The target is ribosomal RNA small subunit methyltransferase D from Alphaproteobacteria: MQLRITGGYLKGKKIIHRKNISVRPTSSKVRQSIFNRIINNHILNTPLSESHFRFTDIFSGSGIIGFEALSRNFKTVNIFENSEVLINSIYKNACKLKIQDRMTLFCTDARLPPKAKEISDIIYIDPPYNAEISIPTILAFEKRGWISENTIIFVETSIKEDLIIPGSYNYIDSRNYGITKISTIKKV

The starting binder is a nanobody: QVQLQESGGGLVQAGGSLRLSCAKSGRTDSNYQMGWFRQAPGKEREFVAAISYDGDSTNYADSVKGRFTILRDKGMNTAYLQMNSLEPEDTAVYYCAAGWGNPRNEYSYIFWGQGTQVTVSS

A model of the two together, with the target as the first chain:
């Protein structure tokens, strides 16, 4: 399976993925739209060129969301994926693109994250099926120091799913992209 | 499972040289980067050097750049740290580690050796 980076200085570069695990990658249109919102709608308070923003991709699968962020000049990207096979693939693709120094790869169960050294400015979460995993995972990341009141969280679900937001979080908006819904939330 | 074993530590006079070795055994079909970290008494563990799985990329802490060289065997899961122009400040336990991603971030490393002592006398 091949995926292409949709924007930034790595636009058009491809990510090669071995065929031993079923992966449902976020479509190129959805990826492009999400990053256009991040960059063009001032969802961050300062331009990426003037700041050292950190992006965290939870349940990353192929790593394509993290690669999109790096291509668009996020300073660093954290990748959470518990499959050694997928992590090794992400690492090899990063080495071919010569960006492995800007990625931190956590081969672990994201529901049990390590203590954070730095907060994340943007978090993207897309668990395999069931938005039921997303909220408990977000709360675990908060408990371990990954989330501040300035962190913007994108949650990918199907359009048929209702995401139940805990009272400690504000719902910002959501957008539909065919059968995919991206909900934006922020800690109160 | 993957096991890391350091060797080559010891006592050396300032200005001298040592070569540390790290042998990775067990499962050998995974593509791991290899790194060296060190911890002096009472201090936090710090990054020293790292080399990518294919040997094409190396990283060094500023404090050792130009004095230390990381190498790995072609086709083998063994990494070496050649330490030249040693200073008393290099005295520490040196740990070998294996993992993926940002070479300077200790969270990138899944497997760790037990460490080998390097003591540099003035």
């Amino acid at each position: 399976m091949q995926l292409r980076i949709t924007g930034g200085y790595l636009k058009g570069k491809k990510i090669i993925h071995r065929k031993n695990i079923s992966v449902r990658p976020t479509s190129s249109k959805v990826r492009q739209s999400i990053f256009n919102r991040i960059i063009n709608n001032h969802i961050l308070n300062t331009p990426l060129s003037e700041s050292h923003f950190r992006f965290t991709d939870i349940f990353s699968g192929s790593g394509i969301i993290g690669f999109e962020a790096l291509s668009r000049n996020f300073k660093t990207v954290n990748i959470f994926e518990n499959s050694e096979v997928l992590i090794n693939s992400i690492y090899k693709n990063a080495c071919k693109l010569k960006i492995q120094d800007r990625m931190t790869l956590f081969c672990t169960d994201a529901r049990l994250p390590p203590k954070a050294k730095e907060i994340s400015d943007i978090i993207y979460i897309d668990p395999p099926y069931n938005a039921e995993i997303s909220i408990p995972t977000i709360l675990a990341f908060e408990k371990r120091g990954w989330i501040s009141e300035n962190t913007i969280i994108f949650v990918e679900t199907s359009i048929k799913e209702d995401l139940i937001i805990p009272g400690s979080y504000n719902y910002i908006d959501s957008r539909n992209y065919g059968i995919t819904k991206i909900s934006t939330i922020k800690k109160v | 499972q993957v096991q890391l074993q350091e060797s080559g530590g010891g006592l050396v006079q300032a200005g001298g040289s040592l070569r540390l070795s790290c042998a990775k055994s067990g499962r050998t079909d995974s593509n791991y980067q290899m790194g060296w970290f060190r911890q002096a008494p009472g201090k936090e563990r710090e990054f020293v050097a790292a080399i990518s799985y294919d040997g094409d990329s190396t990283n060094y802490a500023d404090s050792v750049k130009g004095r230390f060289t990381i190498l790995r065997d072609k086709g083998m899961n063994t990494a070496y740290l050649q330490m030249n122009s040693l200073e008393p400040e290099d005295t520490a336990v040196y740990y070998c580690a294996a993992g993926w991603g940002n070479p300077r971030n200790e969270y990138s490393y899944i497997f760790w050796g037990q460490g080998t002592q390097v003591t540099v006398s003035s």

On the target, the site spans helical residues (Glu84, Ile87, Asn88, Tyr91, Lys92, Cys95, Gln100, Asp101), a strand from Met103 to Cys107, and the loop residues Pro114, Lys115 and Lys117. Numbering runs sequentially along each chain and follows no antibody scheme.

Every structure here is modeled, and every binding verdict is a prediction from the modeled interface, not a measurement. Each mutant is made from the best design so far, the incumbent, and compared with it.

## Mutant 1: position 102

Does leucine in place of the binder's Asn102, in CDR3, gain or lose affinity? The starting design has no reliable placement on the target, so the asparagine has no known partners.

Prediction: It loses affinity. The mutant's placement is also uncertain, so contacts cannot say why.

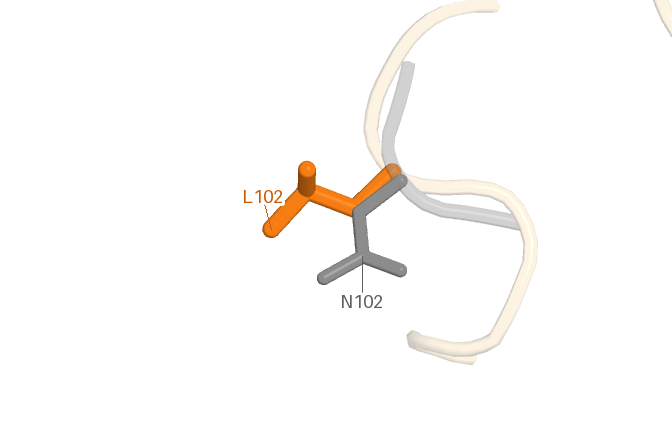
Leucine (orange) in place of Asn102 (gray), with the old binder laid onto the new pose and no target residue (blue in other close-ups) near enough to draw. Here and below, any dashes link polar atoms that lie close in one sampled model; a bond that most other predictions lack is treated as absent in the text.

## Mutant 2: position 108

Is binding better with leucine in place of Ser108, another CDR3 residue with no assignable contacts?

Prediction: No, it's worse. The binder still finds no convincing pose, which leaves the cause open.

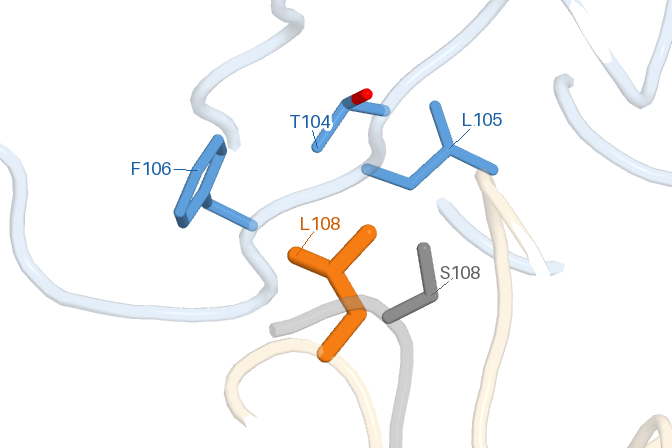
Leucine in place of Ser108, with target Thr104, Leu105 and Phe106.

## Mutant 3: position 100

Does asparagine in place of Trp100, whose role in CDR3 is likewise unresolved, hurt or help?

Prediction: It hurts. Giving up a broad aromatic surface may be the cost, though there is no trustworthy pose to check this against.

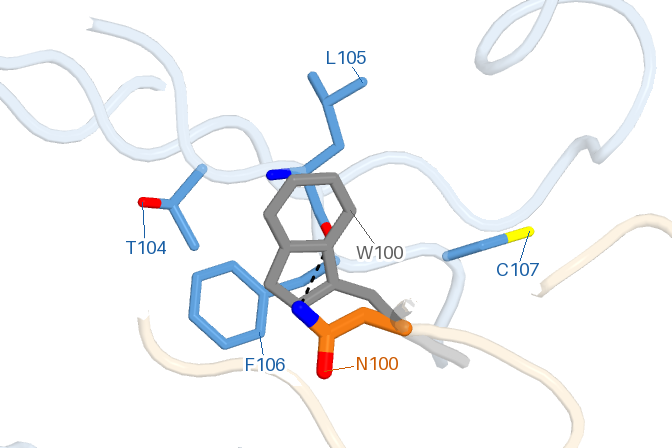
Asparagine in place of Trp100, with the old binder laid onto the new pose beside target residues Thr104 to Cys107.

## Mutant 4: position 59

Asn59, in CDR2, has no established partner either. What does glutamine in its place do to binding?

Prediction: It impairs it. The amide now reaches one carbon farther, but the complex remains too uncertain to interpret.

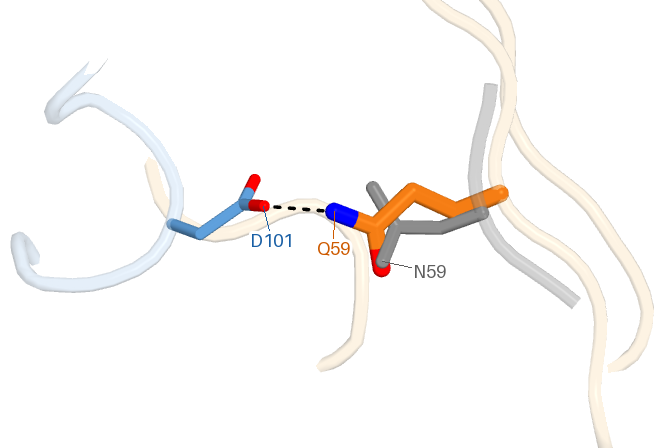
Glutamine in place of Asn59, with target Asp101.

## Mutant 5: position 52

Does threonine in place of Ser52, a CDR2 residue whose contacts are undefined, gain or lose affinity?

Prediction: It gains a great deal, and this mutant becomes the incumbent. The binder now has a credible pose, with Thr52 resting against target Gln100. Threonine keeps the hydroxyl and adds a methyl group, which may both improve packing and steady the loop.

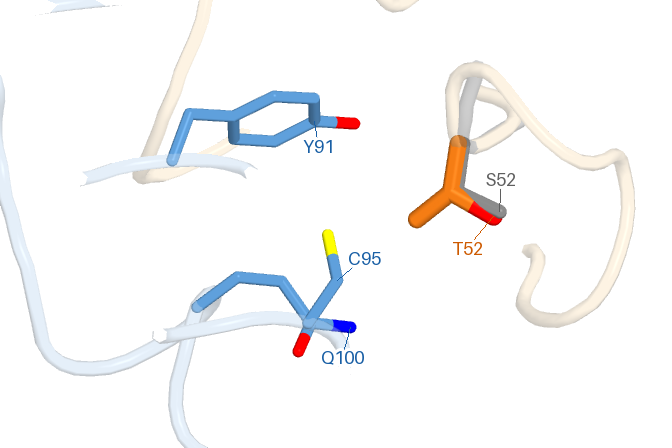
Threonine in place of Ser52, with target Tyr91, Cys95 and Gln100.

## Mutant 6: position 33

In the incumbent, Gln33 of CDR1 lies against target Tyr91. Is binding better with aspartate in its place?

Prediction: No, it's far worse. The pose becomes unreliable. Aspartate is shorter and charged, so it probably covers the ring poorly and is costly to shield from water.

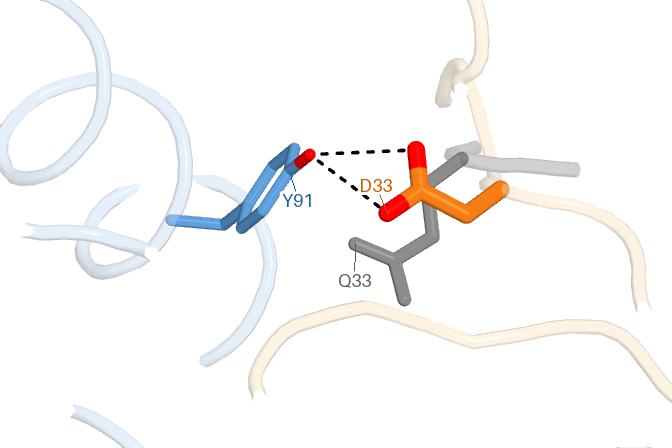
Aspartate in place of Gln33, with target Tyr91.

## Mutant 7: position 31

Asn31 of CDR1 touches target Lys92 and hydrogen-bonds through its backbone to target Asn88. Does leucine in place of Asn31 hurt or help?

Prediction: It hurts. Leucine keeps both contacts, but the binder's Gln33 no longer leans on target Tyr91. A bulky, greasy group may sit awkwardly among these polar neighbors and shift the loop.

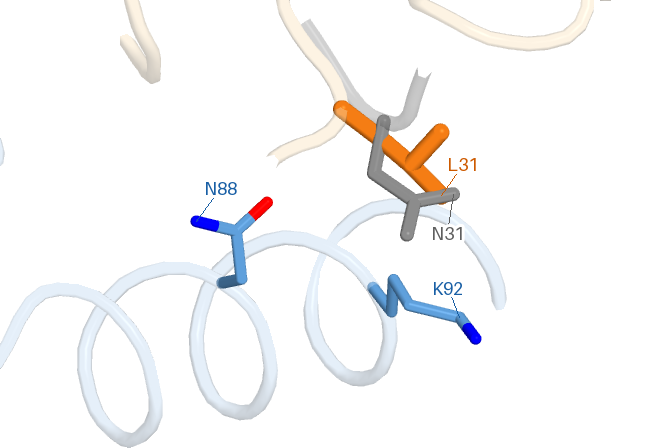
Leucine in place of Asn31, with target Asn88 and Lys92.

## Mutant 8: position 102

With the incumbent's pose defined, the binder's Asn102 forms backbone-to-backbone hydrogen bonds with target Gln100 and Met103. What does histidine in its place do to binding?

Prediction: It impairs it severely. No dependable pose remains. Backbone pairing draws the chains close together, which may leave too little room for a ring.

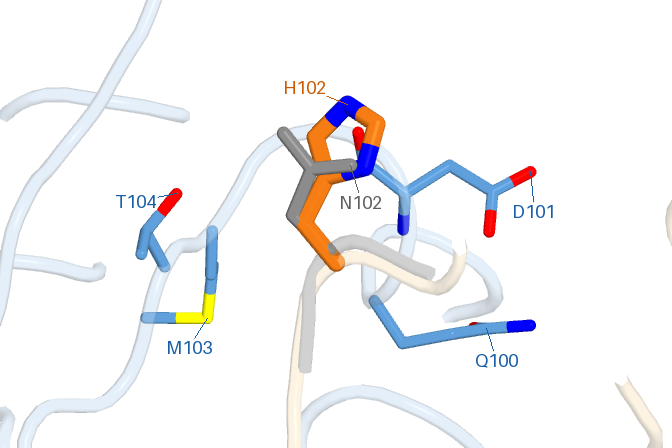
Histidine in place of Asn102, with target Gln100, Asp101, Met103 and Thr104.

## Mutant 9: position 53

Tyr53 of CDR2 nestles against target Tyr91, Lys92 and Cys95, and its backbone hydrogen-bonds to Tyr91. Does phenylalanine in its place gain or lose affinity?

Prediction: It loses a great deal. Phenylalanine retains these contacts, but the backbone bond from binder Asn31 to target Asn88 disappears. The tyrosine hydroxyl may matter indirectly, although the contacts do not fully explain so large a drop.

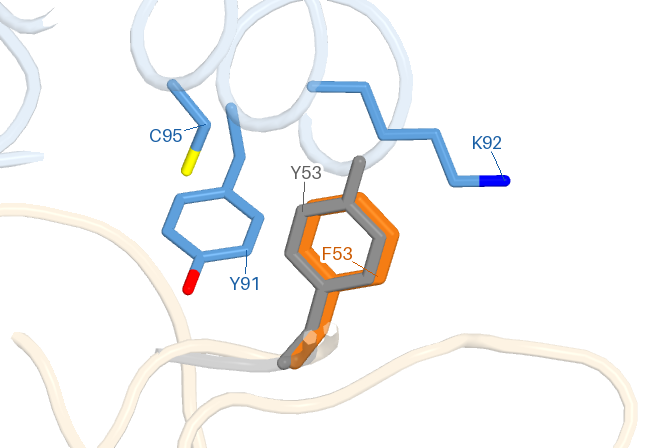
Phenylalanine in place of Tyr53, with target Tyr91, Lys92 and Cys95.

## Mutant 10: position 102

Is binding better with alanine in place of the binder's Asn102, whose backbone pairs with target Gln100 and Met103?

Prediction: No, it's worse. Those bonds survive, so the contacts give no direct reason. With leucine and histidine also falling short, asparagine's compact polar side chain may help shape the loop or fit the nearby surface.

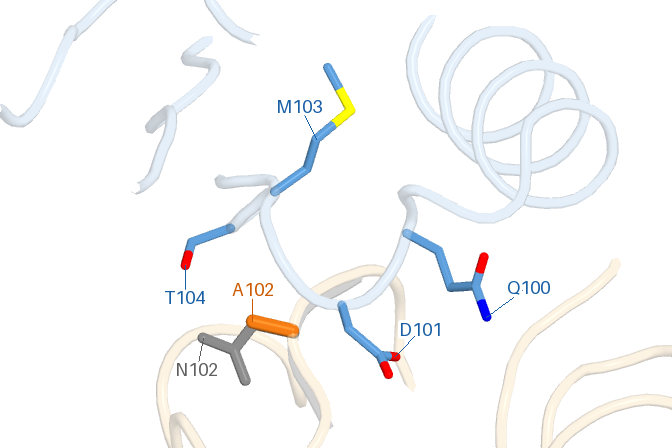
Alanine in place of Asn102, with target Gln100, Asp101, Met103 and Thr104.

## Mutant 11: position 59

The incumbent's Asn59 hydrogen-bonds to target Asp101. Does lysine in its place hurt or help?

Prediction: It hurts badly. Lysine forms a salt bridge with Asp101, and binder Asn102 gains a hydrogen bond to that residue's backbone, but binder Asn31 loses its backbone bond to target Asn88. Accommodating the longer side chain may displace the binder, so a good local charge match can come at a price elsewhere.

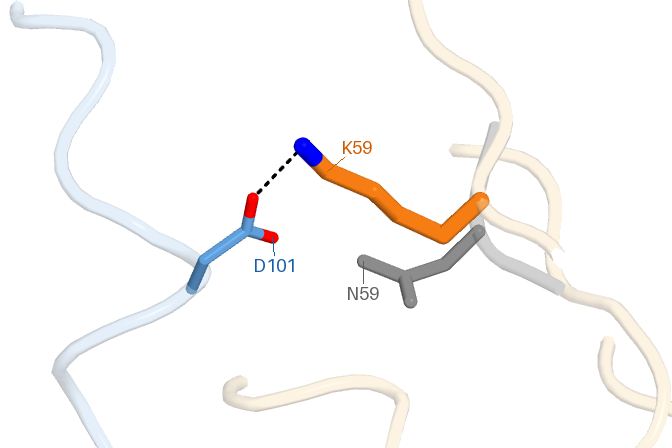
Lysine in place of Asn59, with target Asp101.

## Mutant 12: position 59

What does leucine in place of Asn59, the binder's hydrogen-bond partner for target Asp101, do to binding?

Prediction: It impairs it sharply. The binder can no longer be placed with confidence. Leucine is close to asparagine in size, but its side chain cannot hydrogen-bond. Taken with glutamine and lysine, this suggests that the position needs both polarity and a short reach.

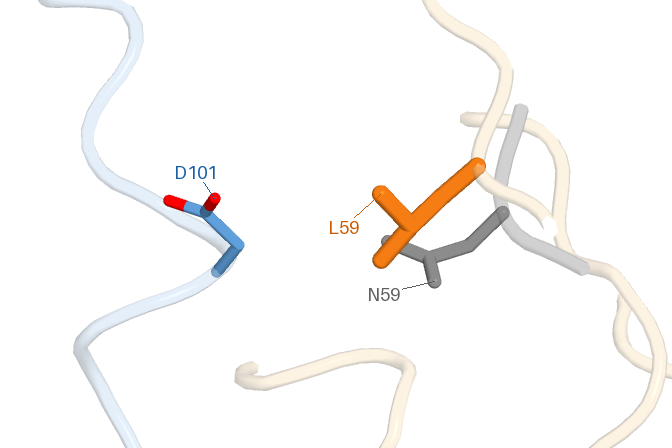
Leucine in place of Asn59, with target Asp101.

## Mutant 13: position 53

Does isoleucine in place of the binder's Tyr53, which sits against target Tyr91, Lys92 and Cys95, gain or lose affinity?

Prediction: It loses heavily. The model no longer settles on a pose. A branched aliphatic group probably cannot cover the helix as a flat ring does, and the phenylalanine result suggests that the hydroxyl is needed too.

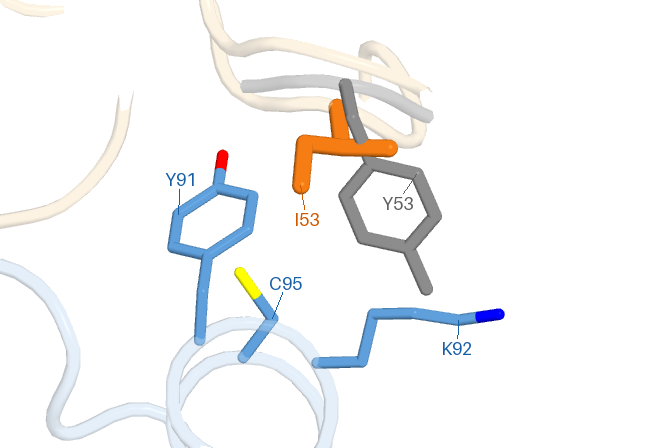
Isoleucine in place of Tyr53, with the mutant laid onto the earlier design's pose beside target Tyr91, Lys92 and Cys95.

## Mutant 14: position 31

Is binding better with serine in place of the binder's Asn31, which contacts target Lys92 and bonds through its backbone to target Asn88?

Prediction: Yes, it's better, and Ser31 joins Thr52 in the incumbent. Serine keeps the backbone bond and hydrogen-bonds to Lys92, while binder Thr52 now also reaches target Cys95. A small polar group may let the loop settle closer than asparagine or leucine allows.

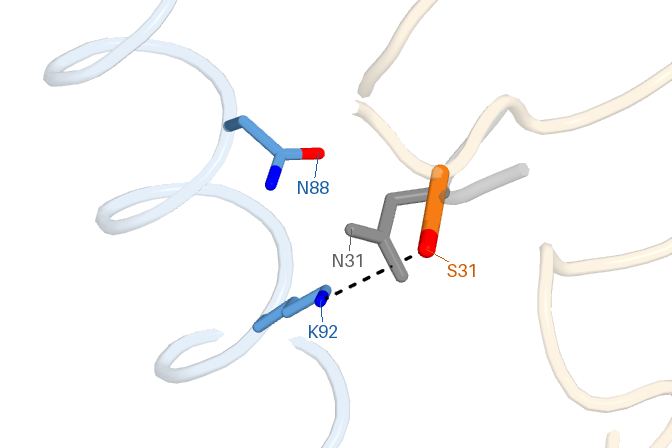
Serine in place of Asn31, with target Asn88 and Lys92.

## Mutant 15: position 110

Ile110 of CDR3 makes no consistent contact with the target. What does lysine in its place do to binding?

Prediction: It improves it, and the mutation is kept. Lys110 forms a salt bridge with target Glu84 and lies against target Cys107. Its length and charge probably pay off here because they add contacts without sacrificing an existing one.

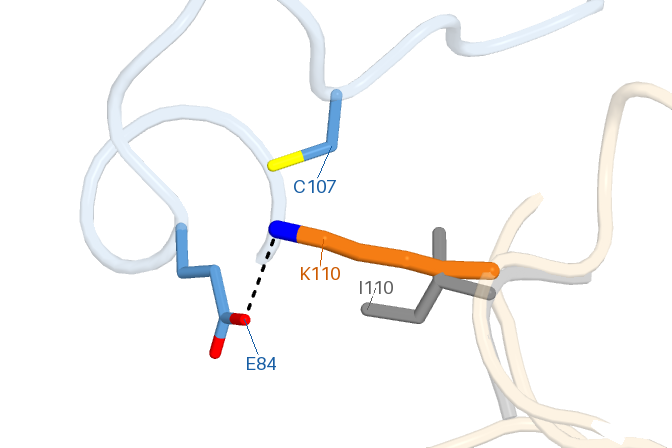
Lysine in place of Ile110, with target Glu84 and Cys107.

## What this target wants

The best design carries Ser31, Thr52 and Lys110, and is predicted to bind far better than the start, with a confidently modeled interface: QVQLQESGGGLVQAGGSLRLSCAKSGRTDSSYQMGWFRQAPGKEREFVAAITYDGDSTNYADSVKGRFTILRDKGMNTAYLQMNSLEPEDTAVYYCAAGWGNPRNEYSYKFWGQGTQVTVSS

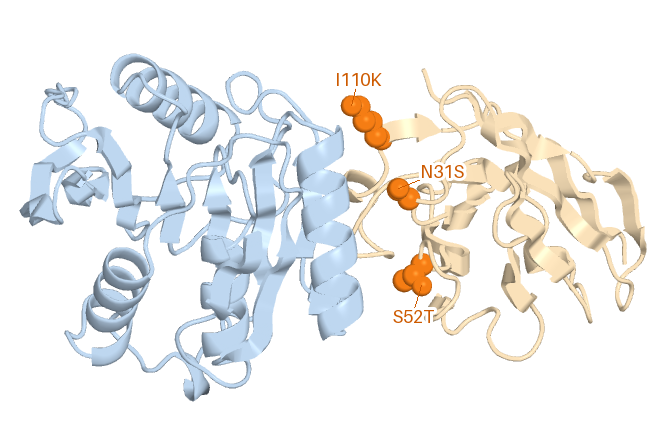
The whole final complex, with the target pale blue, the binder pale orange and the side chains that differ from the start as orange spheres.

Along the target helix around Tyr91, the predictions favor a small polar serine at binder position 31, a neutral glutamine at 33, threonine at 52 and a complete tyrosine at 53. Thr52, which brings the largest predicted gain, fits against target Cys95 and Gln100, while Gln33 and Tyr53 both touch and hydrogen-bond to Tyr91. In the final model, Ser31's side chain bonds to target Asn88 instead of Lys92, so its exact partner is less certain.

Around target Asp101, the predictions favor short amides, with asparagine at both 59 and 102. They also favor a large aromatic at 100, where tryptophan spans target Glu84, Ile87, Tyr91, Leu105 and Cys107, and a long, positive lysine at 110 facing Glu84.

Other modeled contacts are untested by mutation. Binder Tyr32 bonds to target Glu84, Pro103 touches target Asp101, Asn105 bonds to target Lys117, and Tyr107 lies against target Phe106 and the Pro114 to Lys117 loop.

The predictions argue against leucine at binder positions 31, 59, 102 and 108, aspartate at 33, longer side chains at 59, a ring or a bare methyl at 102, and stripping Tyr53 of its hydroxyl or ring. They favor modest changes within the contact patch, with charge added where an idle position can reach an opposite charge on the target.